# Side-chain replacements in a nanobody against a TlpA family protein

The target was a TlpA family protein disulfide reductase from Gemmatimonadota.

Target sequence: MTGRRFALAVVLWSAVACARSDAPPTEVAVGKPIPPYAATTLEGKAASIADQKGKVVLLNVWATWCAPCREEIPYLQSLYDQHAANGLEVIGVSVDASGSEATIRDFRTDFGMRYPIWLDPDERVQTLYMALGVPASYLIDREGVLRWKHLGTVRATDTSFTKALGEALGAPLN

Starting nanobody, numbered sequentially like the target: DVQLQASGGGSVQAGGSLRLSCVASQNISDFLSIGWYRQVPGSQRERVALIIRGLTAIAGSVEGRFTISRDNAKNSIYLQMNNLKPEDSAVYYCRAFGVDVYWGQGTQVTVSS

All structures and binding outcomes were computed, and none was tested by experiment.

## 1. Arginine 53 to tryptophan

There was reason to expect that changing the binder's arginine 53 to tryptophan would weaken binding. In CDR2, Arg53 had packed against the target's Pro25 and Met130 and hydrogen-bonded to the backbone of Thr26. The variant could not be placed reliably on the target. A rigid indole probably could not reproduce the reach of arginine, and the replacement was dropped.

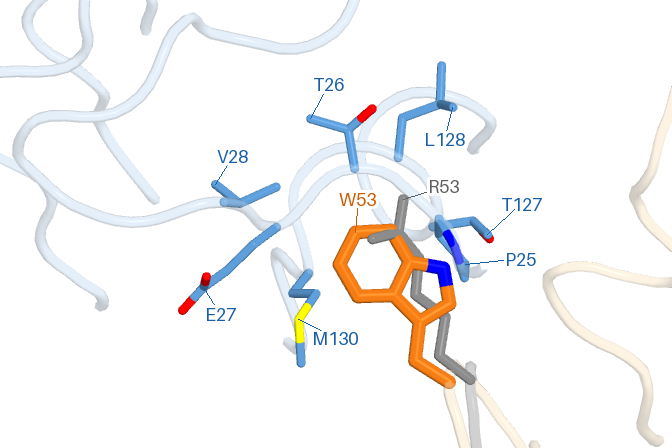
Arginine 53 to tryptophan near the target's Pro25, Thr26 and Met130, with the old side chain gray, the new one orange and target residues blue. Dashes in these pictures mark polar contacts in a single prediction; the text goes by what most predictions agree on, which may be fewer bonds.

## 2. Isoleucine 34 to leucine

This variant changed isoleucine 34 to leucine in CDR1. Predicted binding stayed about the same. Neither residue touched the target steadily, which may explain the tolerance. Elsewhere, the binder's Ile52 gained packing on the target's Met130 and Leu132, and its Arg95 bonded to the backbone of Glu123, but the starting design remained the best so far.

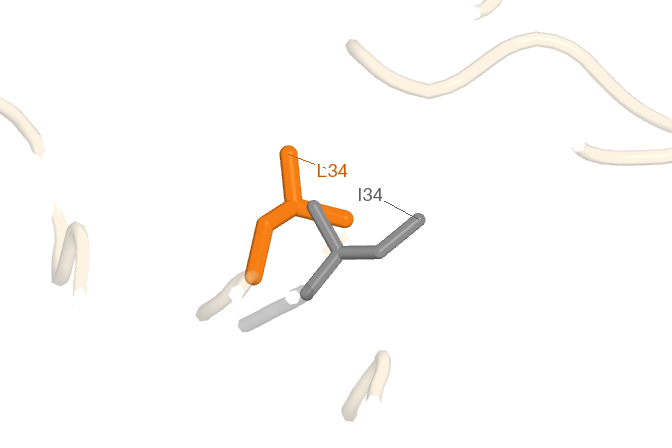
Isoleucine 34 to leucine, with no target residue close enough to be drawn.

## 3. Phenylalanine 97 to methionine

Introduced into CDR3, phenylalanine 97 to methionine left the predicted affinity roughly unchanged. Phe97 had packed against the target's helical residues Arg124, Thr127 and Leu128, and methionine covered the same patch, suggesting that an aromatic ring was not essential. The binder's Arg95 again gained a hydrogen bond to the target's Glu123 backbone. The replacement was not kept.

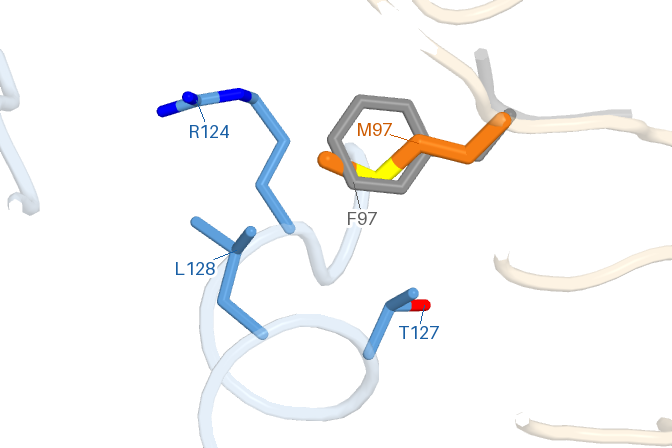
Phenylalanine 97 to methionine beside the target's Arg124, Thr127 and Leu128.

## 4. Positions 32, 53 and 97

Leucine 32 to alanine, arginine 53 to valine and phenylalanine 97 to isoleucine were together expected to weaken binding. No dependable complex emerged. In CDR1, Leu32 had only grazed the target's Thr127 and Leu128, while the other two positions had made firmer contacts. Valine could not supply the side-chain hydrogen bond of Arg53, but no single replacement could be blamed, and all were discarded.

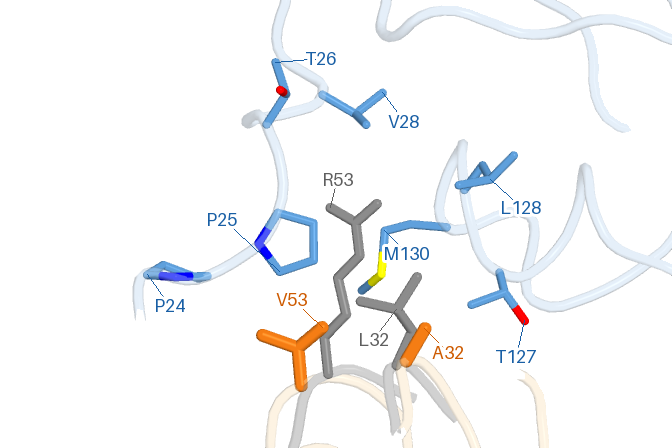
Arginine 53 to valine and leucine 32 to alanine, laid onto the earlier design's pose near the target's Pro25, Thr26, Thr127 and Met130.

## 5. Serine 33 to asparagine

The next variant changed serine 33 to asparagine. It was predicted to hurt binding. This CDR1 serine had both packed against and hydrogen-bonded to the target's Thr127, whereas the variant's binding mode was uncertain. Asparagine can also form hydrogen bonds, but its longer amide may have fitted poorly where a small hydroxyl had sufficed. Serine stayed.

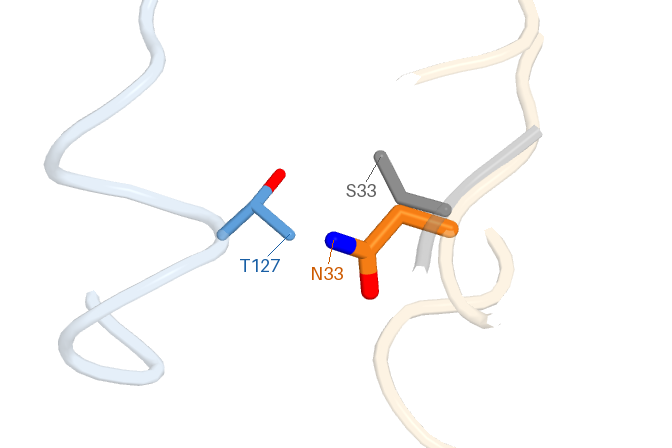
Serine 33 to asparagine, laid onto the earlier design's pose beside the target's Thr127.

## 6. Positions 32, 52 and 53

Introduced together, leucine 32 to threonine, isoleucine 52 to lysine and arginine 53 to lysine lowered the predicted affinity. The variant had no well-defined position on the target and was dropped. Lysine put a charge where Ile52, in CDR2, had packed on the target's Thr127. At position 53 it preserved the charge but removed the guanidinium group. Either change, or the more polar residue 32, could have contributed.

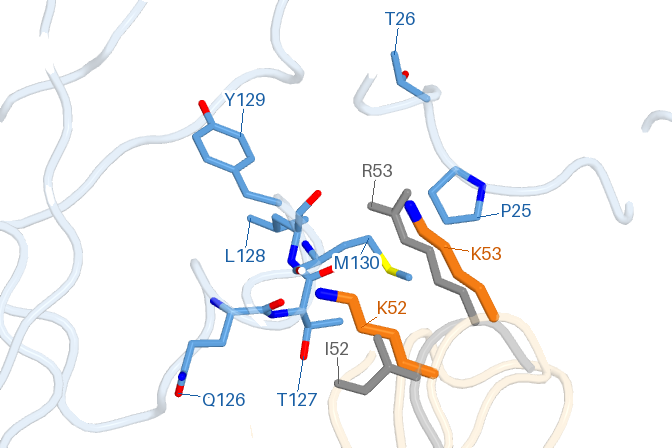
Isoleucine 52 to lysine and arginine 53 to lysine, laid onto the earlier design's pose near the target's Pro25, Thr127 and Met130.

## 7. Isoleucine 52 to arginine

There was reason to expect that isoleucine 52 to arginine would make binding weaker. Isoleucine had offered a compact, nonpolar surface to the target's Thr127, and with arginine no convincing arrangement was found. A long, charged side chain was probably ill suited to a site near the target's hydrophobic Met130 and Leu132. Isoleucine was retained.

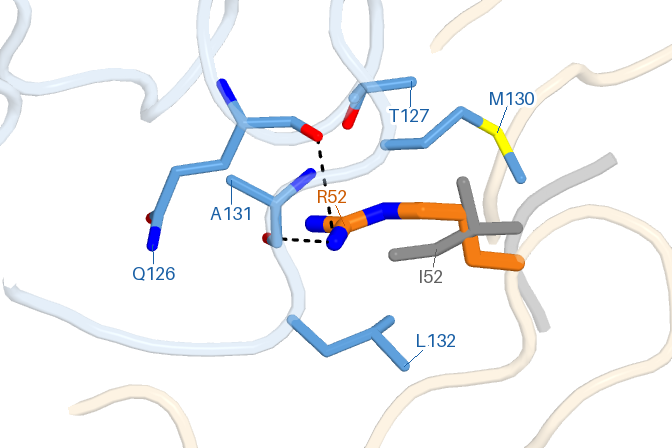
Isoleucine 52 to arginine near the target's Thr127, Met130 and Leu132.

## 8. Phenylalanine 97 to leucine

This variant changed phenylalanine 97 to leucine. Modelled binding suffered, and the replacement was rejected. The packing on the target's Arg124, Thr127 and Leu128 gave way to an uncertain complex. Because methionine had been tolerated, hydrophobicity alone seemed insufficient here. The shorter, branched leucine may have matched the helix less well.

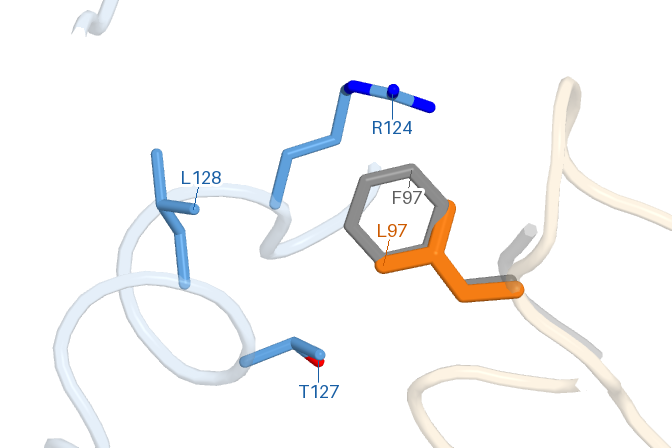
Phenylalanine 97 to leucine beside the target's Arg124, Thr127 and Leu128.

## 9. Positions 32, 95 and 101

Introduced as a set, leucine 32 to methionine, arginine 95 to isoleucine and valine 101 to phenylalanine compromised the predicted affinity. In CDR3, Arg95 had hydrogen-bonded to the backbone of the target's Asp122, and Val101 had packed on Asp122 and Arg124. Isoleucine's side chain cannot donate such a bond, although that loss was not tested alone. The variant could not be positioned with confidence and was set aside.

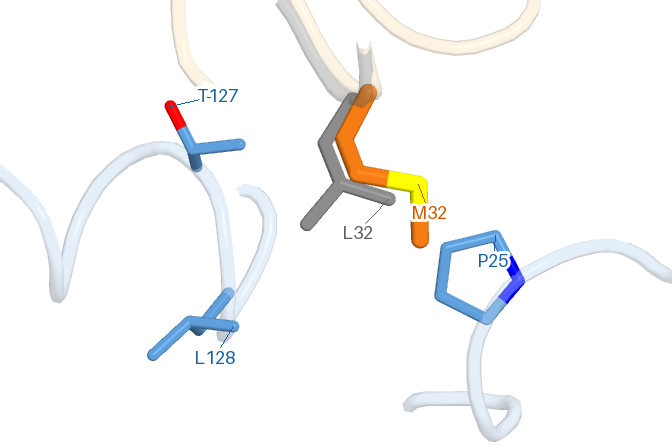
Leucine 32 to methionine, laid onto the earlier design's pose near the target's Pro25, Thr127 and Leu128.

## 10. Positions 33, 57 and 101

Serine 33 to threonine, alanine 57 to glycine and valine 101 to phenylalanine were together expected to make binding neither stronger nor weaker. Thr33 kept the hydrogen bond to the target's Thr127 but not the packing. Gly57, in CDR2, only brushed the target's Leu132, as alanine had. Phe101 still packed on the target's Asp122 but no longer on Arg124.

Elsewhere, the binder's Gln44 lost its contacts with the target's Asp96 and its hydrogen bond to the Ala97 backbone. The binder's Arg45 and Glu46 engaged the target's Trp65, and its Leu32 reached Pro24. Gains and losses may have cancelled, and the starting design remained the best so far.

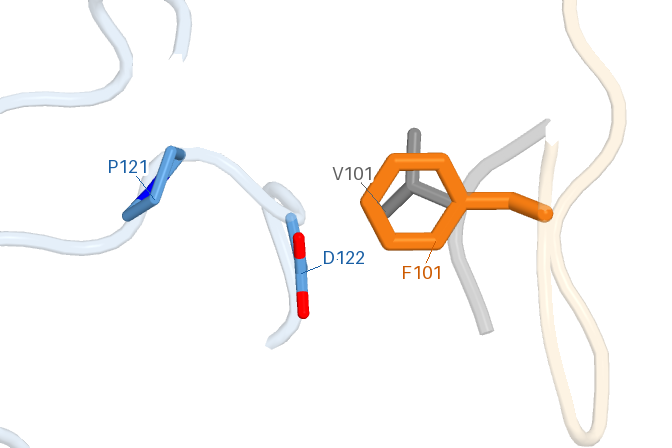
Valine 101 to phenylalanine near the target's Pro121 and Asp122, with the old binder laid onto the new pose.

## 11. Isoleucine 52 to asparagine

The next replacement was isoleucine 52 to asparagine. It was predicted to impair binding and was not kept. With the isoleucine that packed on the target's Thr127 gone, the interface was poorly defined. Asparagine is uncharged and much smaller than arginine, so the two results suggested a need for well-fitted nonpolar surface, beyond merely avoiding charge or length.

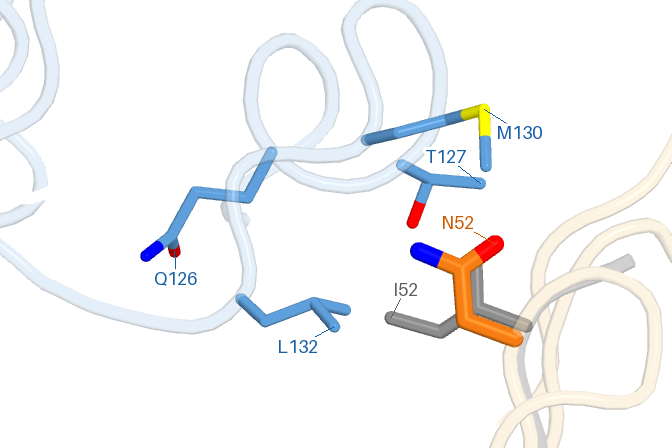
Isoleucine 52 to asparagine near the target's Gln126, Thr127, Met130 and Leu132.

## 12. Positions 52, 55 and 101

Introduced jointly, isoleucine 52 to leucine, leucine 55 to tyrosine and valine 101 to isoleucine reduced the predicted affinity. No reliable complex resulted, and the set was discarded. Leucine moved the branch point of the side chain facing the target's Thr127, tyrosine added bulk where CDR2's Leu55 had packed on the target's Met130, and isoleucine enlarged the residue beside Asp122 and Arg124. Their effects could not be separated.

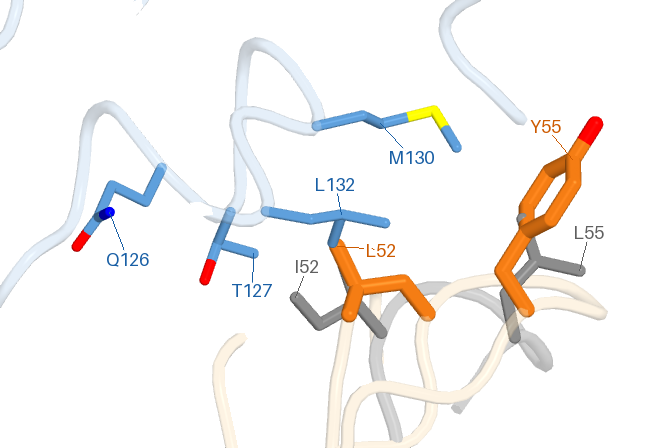
Isoleucine 52 to leucine and leucine 55 to tyrosine near the target's Thr127, Met130 and Leu132.

## 13. Positions 55, 57 and 97

There was reason to expect that leucine 55 to glutamine, alanine 57 to glycine and phenylalanine 97 to glutamate would together make binding much stronger. Glu97 gave up packing on the target's Leu128, but still packed on Arg124 and Thr127, now forming a salt bridge with the former and a hydrogen bond with the latter. Gln55 packed on the target's Leu132 as well as Met130, while Gly57 remained marginal.

The binder's Leu32 also gained packing on the target's Thr127, and its Ile52 on Met130 and Leu132, while its Val101 lost Asp122. Pairing a carboxylate with the target's arginine was a plausible source of the gain, but no variant isolated it. All three replacements were carried forward in the new best design so far.

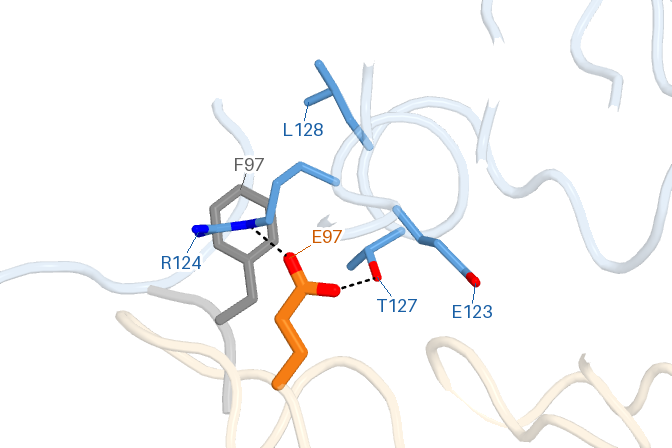
Phenylalanine 97 to glutamate beside the target's Glu123, Arg124, Thr127 and Leu128.

## 14. Isoleucine 52 to tyrosine

This variant changed isoleucine 52 to tyrosine. Predicted binding fell sharply relative to the best design so far. There, Ile52 packed against the target's Thr127, Met130 and Leu132, whereas the variant lacked a credible bound arrangement. The large phenolic ring probably did not fit among these residues, and isoleucine stayed.

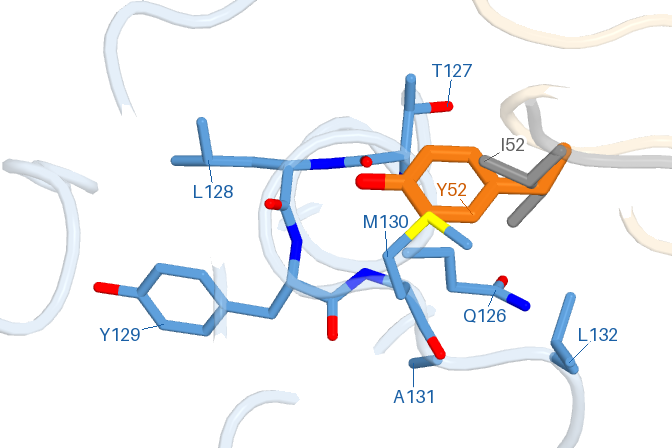
Isoleucine 52 to tyrosine, laid onto the earlier design's pose near the target's Thr127, Met130 and Leu132.

## 15. Valine 101 to isoleucine

Introduced on its own, valine 101 to isoleucine improved the predicted affinity. Valine had packed only on the target's Arg124, and isoleucine also reached Asp122, although the binder's Gln44 lost packing on the target's Trp65. The extra carbon probably filled a small gap. This replacement had also been part of the weaker variant 12, showing that a combination can conceal a useful change. It joined the best design so far.

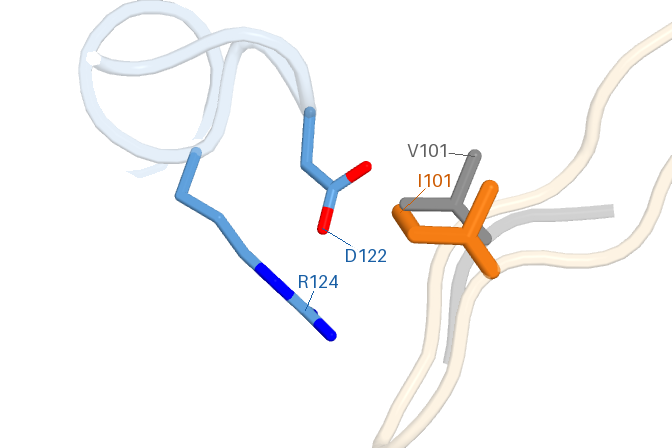
Valine 101 to isoleucine beside the target's Asp122 and Arg124.

## 16. Arginine 53 to tyrosine

There was reason to expect that arginine 53 to tyrosine would make binding much weaker. In the best design so far, Arg53 packed on the target's Met130 and hydrogen-bonded to the backbone of Thr127. The variant could not be placed with any certainty and was dropped. As with tryptophan, a ring seemed a poor substitute for a flexible chain ending in hydrogen-bond donors.

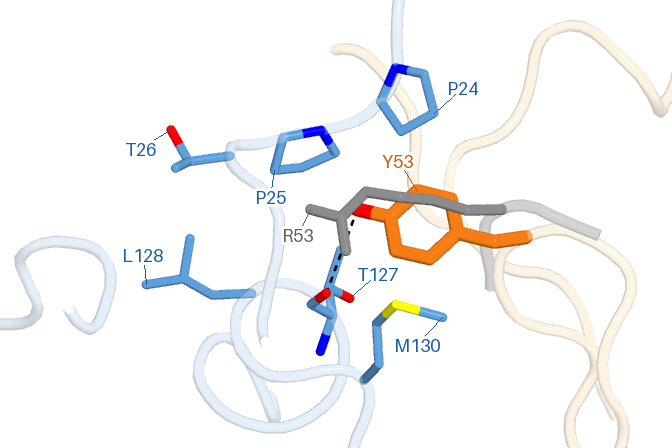
Arginine 53 to tyrosine near the target's Pro25, Thr127 and Met130.

## 17. Valine 99 to glutamate

The next variant changed valine 99 to glutamate in CDR3. It made little difference to predicted binding and was not adopted. Both residues hydrogen-bonded to the target's Arg124 through their own backbone, which probably explained why the side chain mattered little. Unlike Glu97, this glutamate formed no salt bridge.

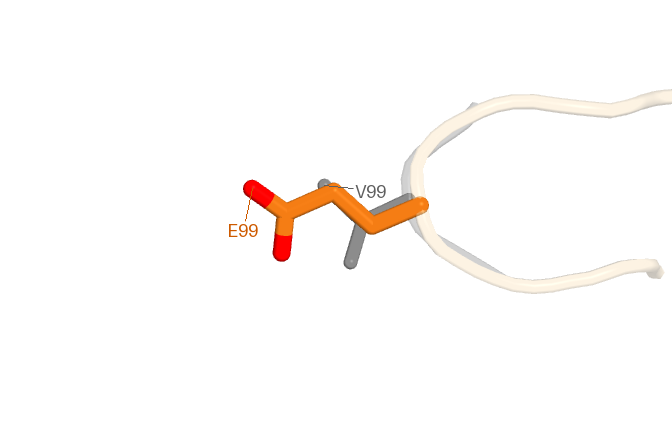
Valine 99 to glutamate, with no target residue close enough to be drawn.

## 18. Leucine 50 to valine

Introduced into CDR2, leucine 50 to valine raised the predicted affinity, and it was kept. Leucine had packed on the target's Leu132, which valine scarcely reached. The binder's Arg47 gained a hydrogen bond to the target's Ala131 backbone but lost a salt bridge with Glu123 and a hydrogen bond to Gln126. The binder's Gly98 gained a backbone hydrogen bond to the target's Arg124, while its Ser33 lost the bond to Thr127. These mixed changes did not clearly explain the improvement.

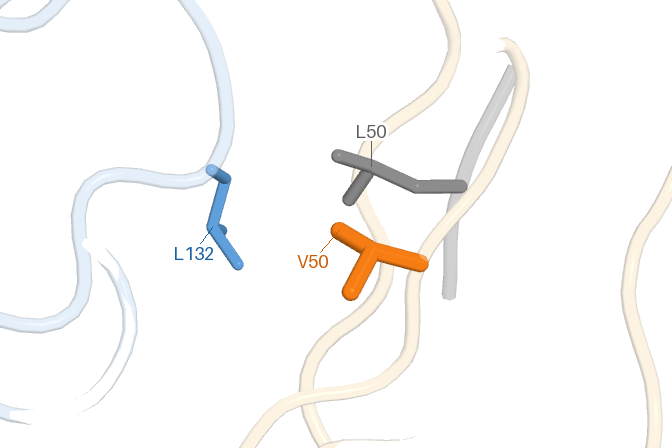
Leucine 50 to valine beside the target's Leu132.

## The resulting design

Variant 18 was the best overall, with a confidently modelled interface and much stronger predicted binding than the starting nanobody. It carried leucine 50 to valine, leucine 55 to glutamine, alanine 57 to glycine, phenylalanine 97 to glutamate and valine 101 to isoleucine.

Final sequence: DVQLQASGGGSVQAGGSLRLSCVASQNISDFLSIGWYRQVPGSQRERVAVIIRGQTGIAGSVEGRFTISRDNAKNSIYLQMNNLKPEDSAVYYCRAEGVDIYWGQGTQVTVSS

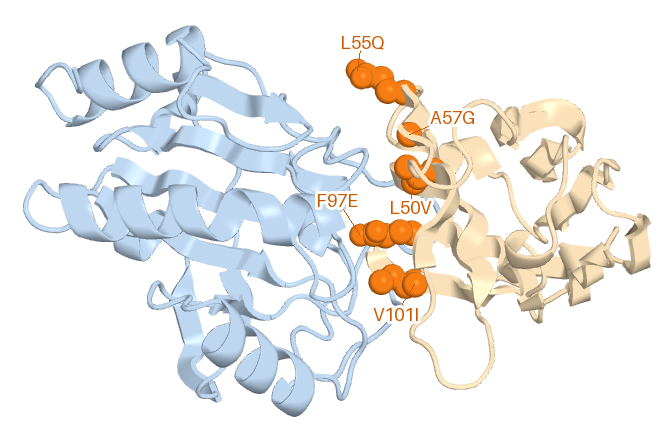
The whole final complex, with the target pale blue, the binder pale orange and side chains that differ from the start shown as orange spheres.

## What the predictions favored

The interface centered on the target's helical Arg124 and Thr127 and the neighboring loop residues Met130 and Leu132. At the helix, the predictions favored a binder with a carboxylate at position 97, backbone hydrogen bonds from positions 98 and 99, and isoleucine at 101. Near the loop, they favored compact, nonpolar isoleucine at 52, flexible arginine at 53 and the smaller valine at 50. Glu97, Gln55 and Gly57 improved the design only as a group, so their individual value remained unknown.

Framework residues also carried the interface, though they were never varied. The binder's Tyr37 bonded to the target's Glu123, its Gln44 to Trp65, Asp96 and Ala97, and its Arg47 to the backbone of Ala131 and Leu132. In CDR3, Arg95 bonded to the target's Asp122 backbone.

The predictions argued against charged, polar or aromatic replacements at binder position 52, aromatic rings at 53 and leucine at 97. At position 33, they favored keeping a small hydroxyl side chain over asparagine.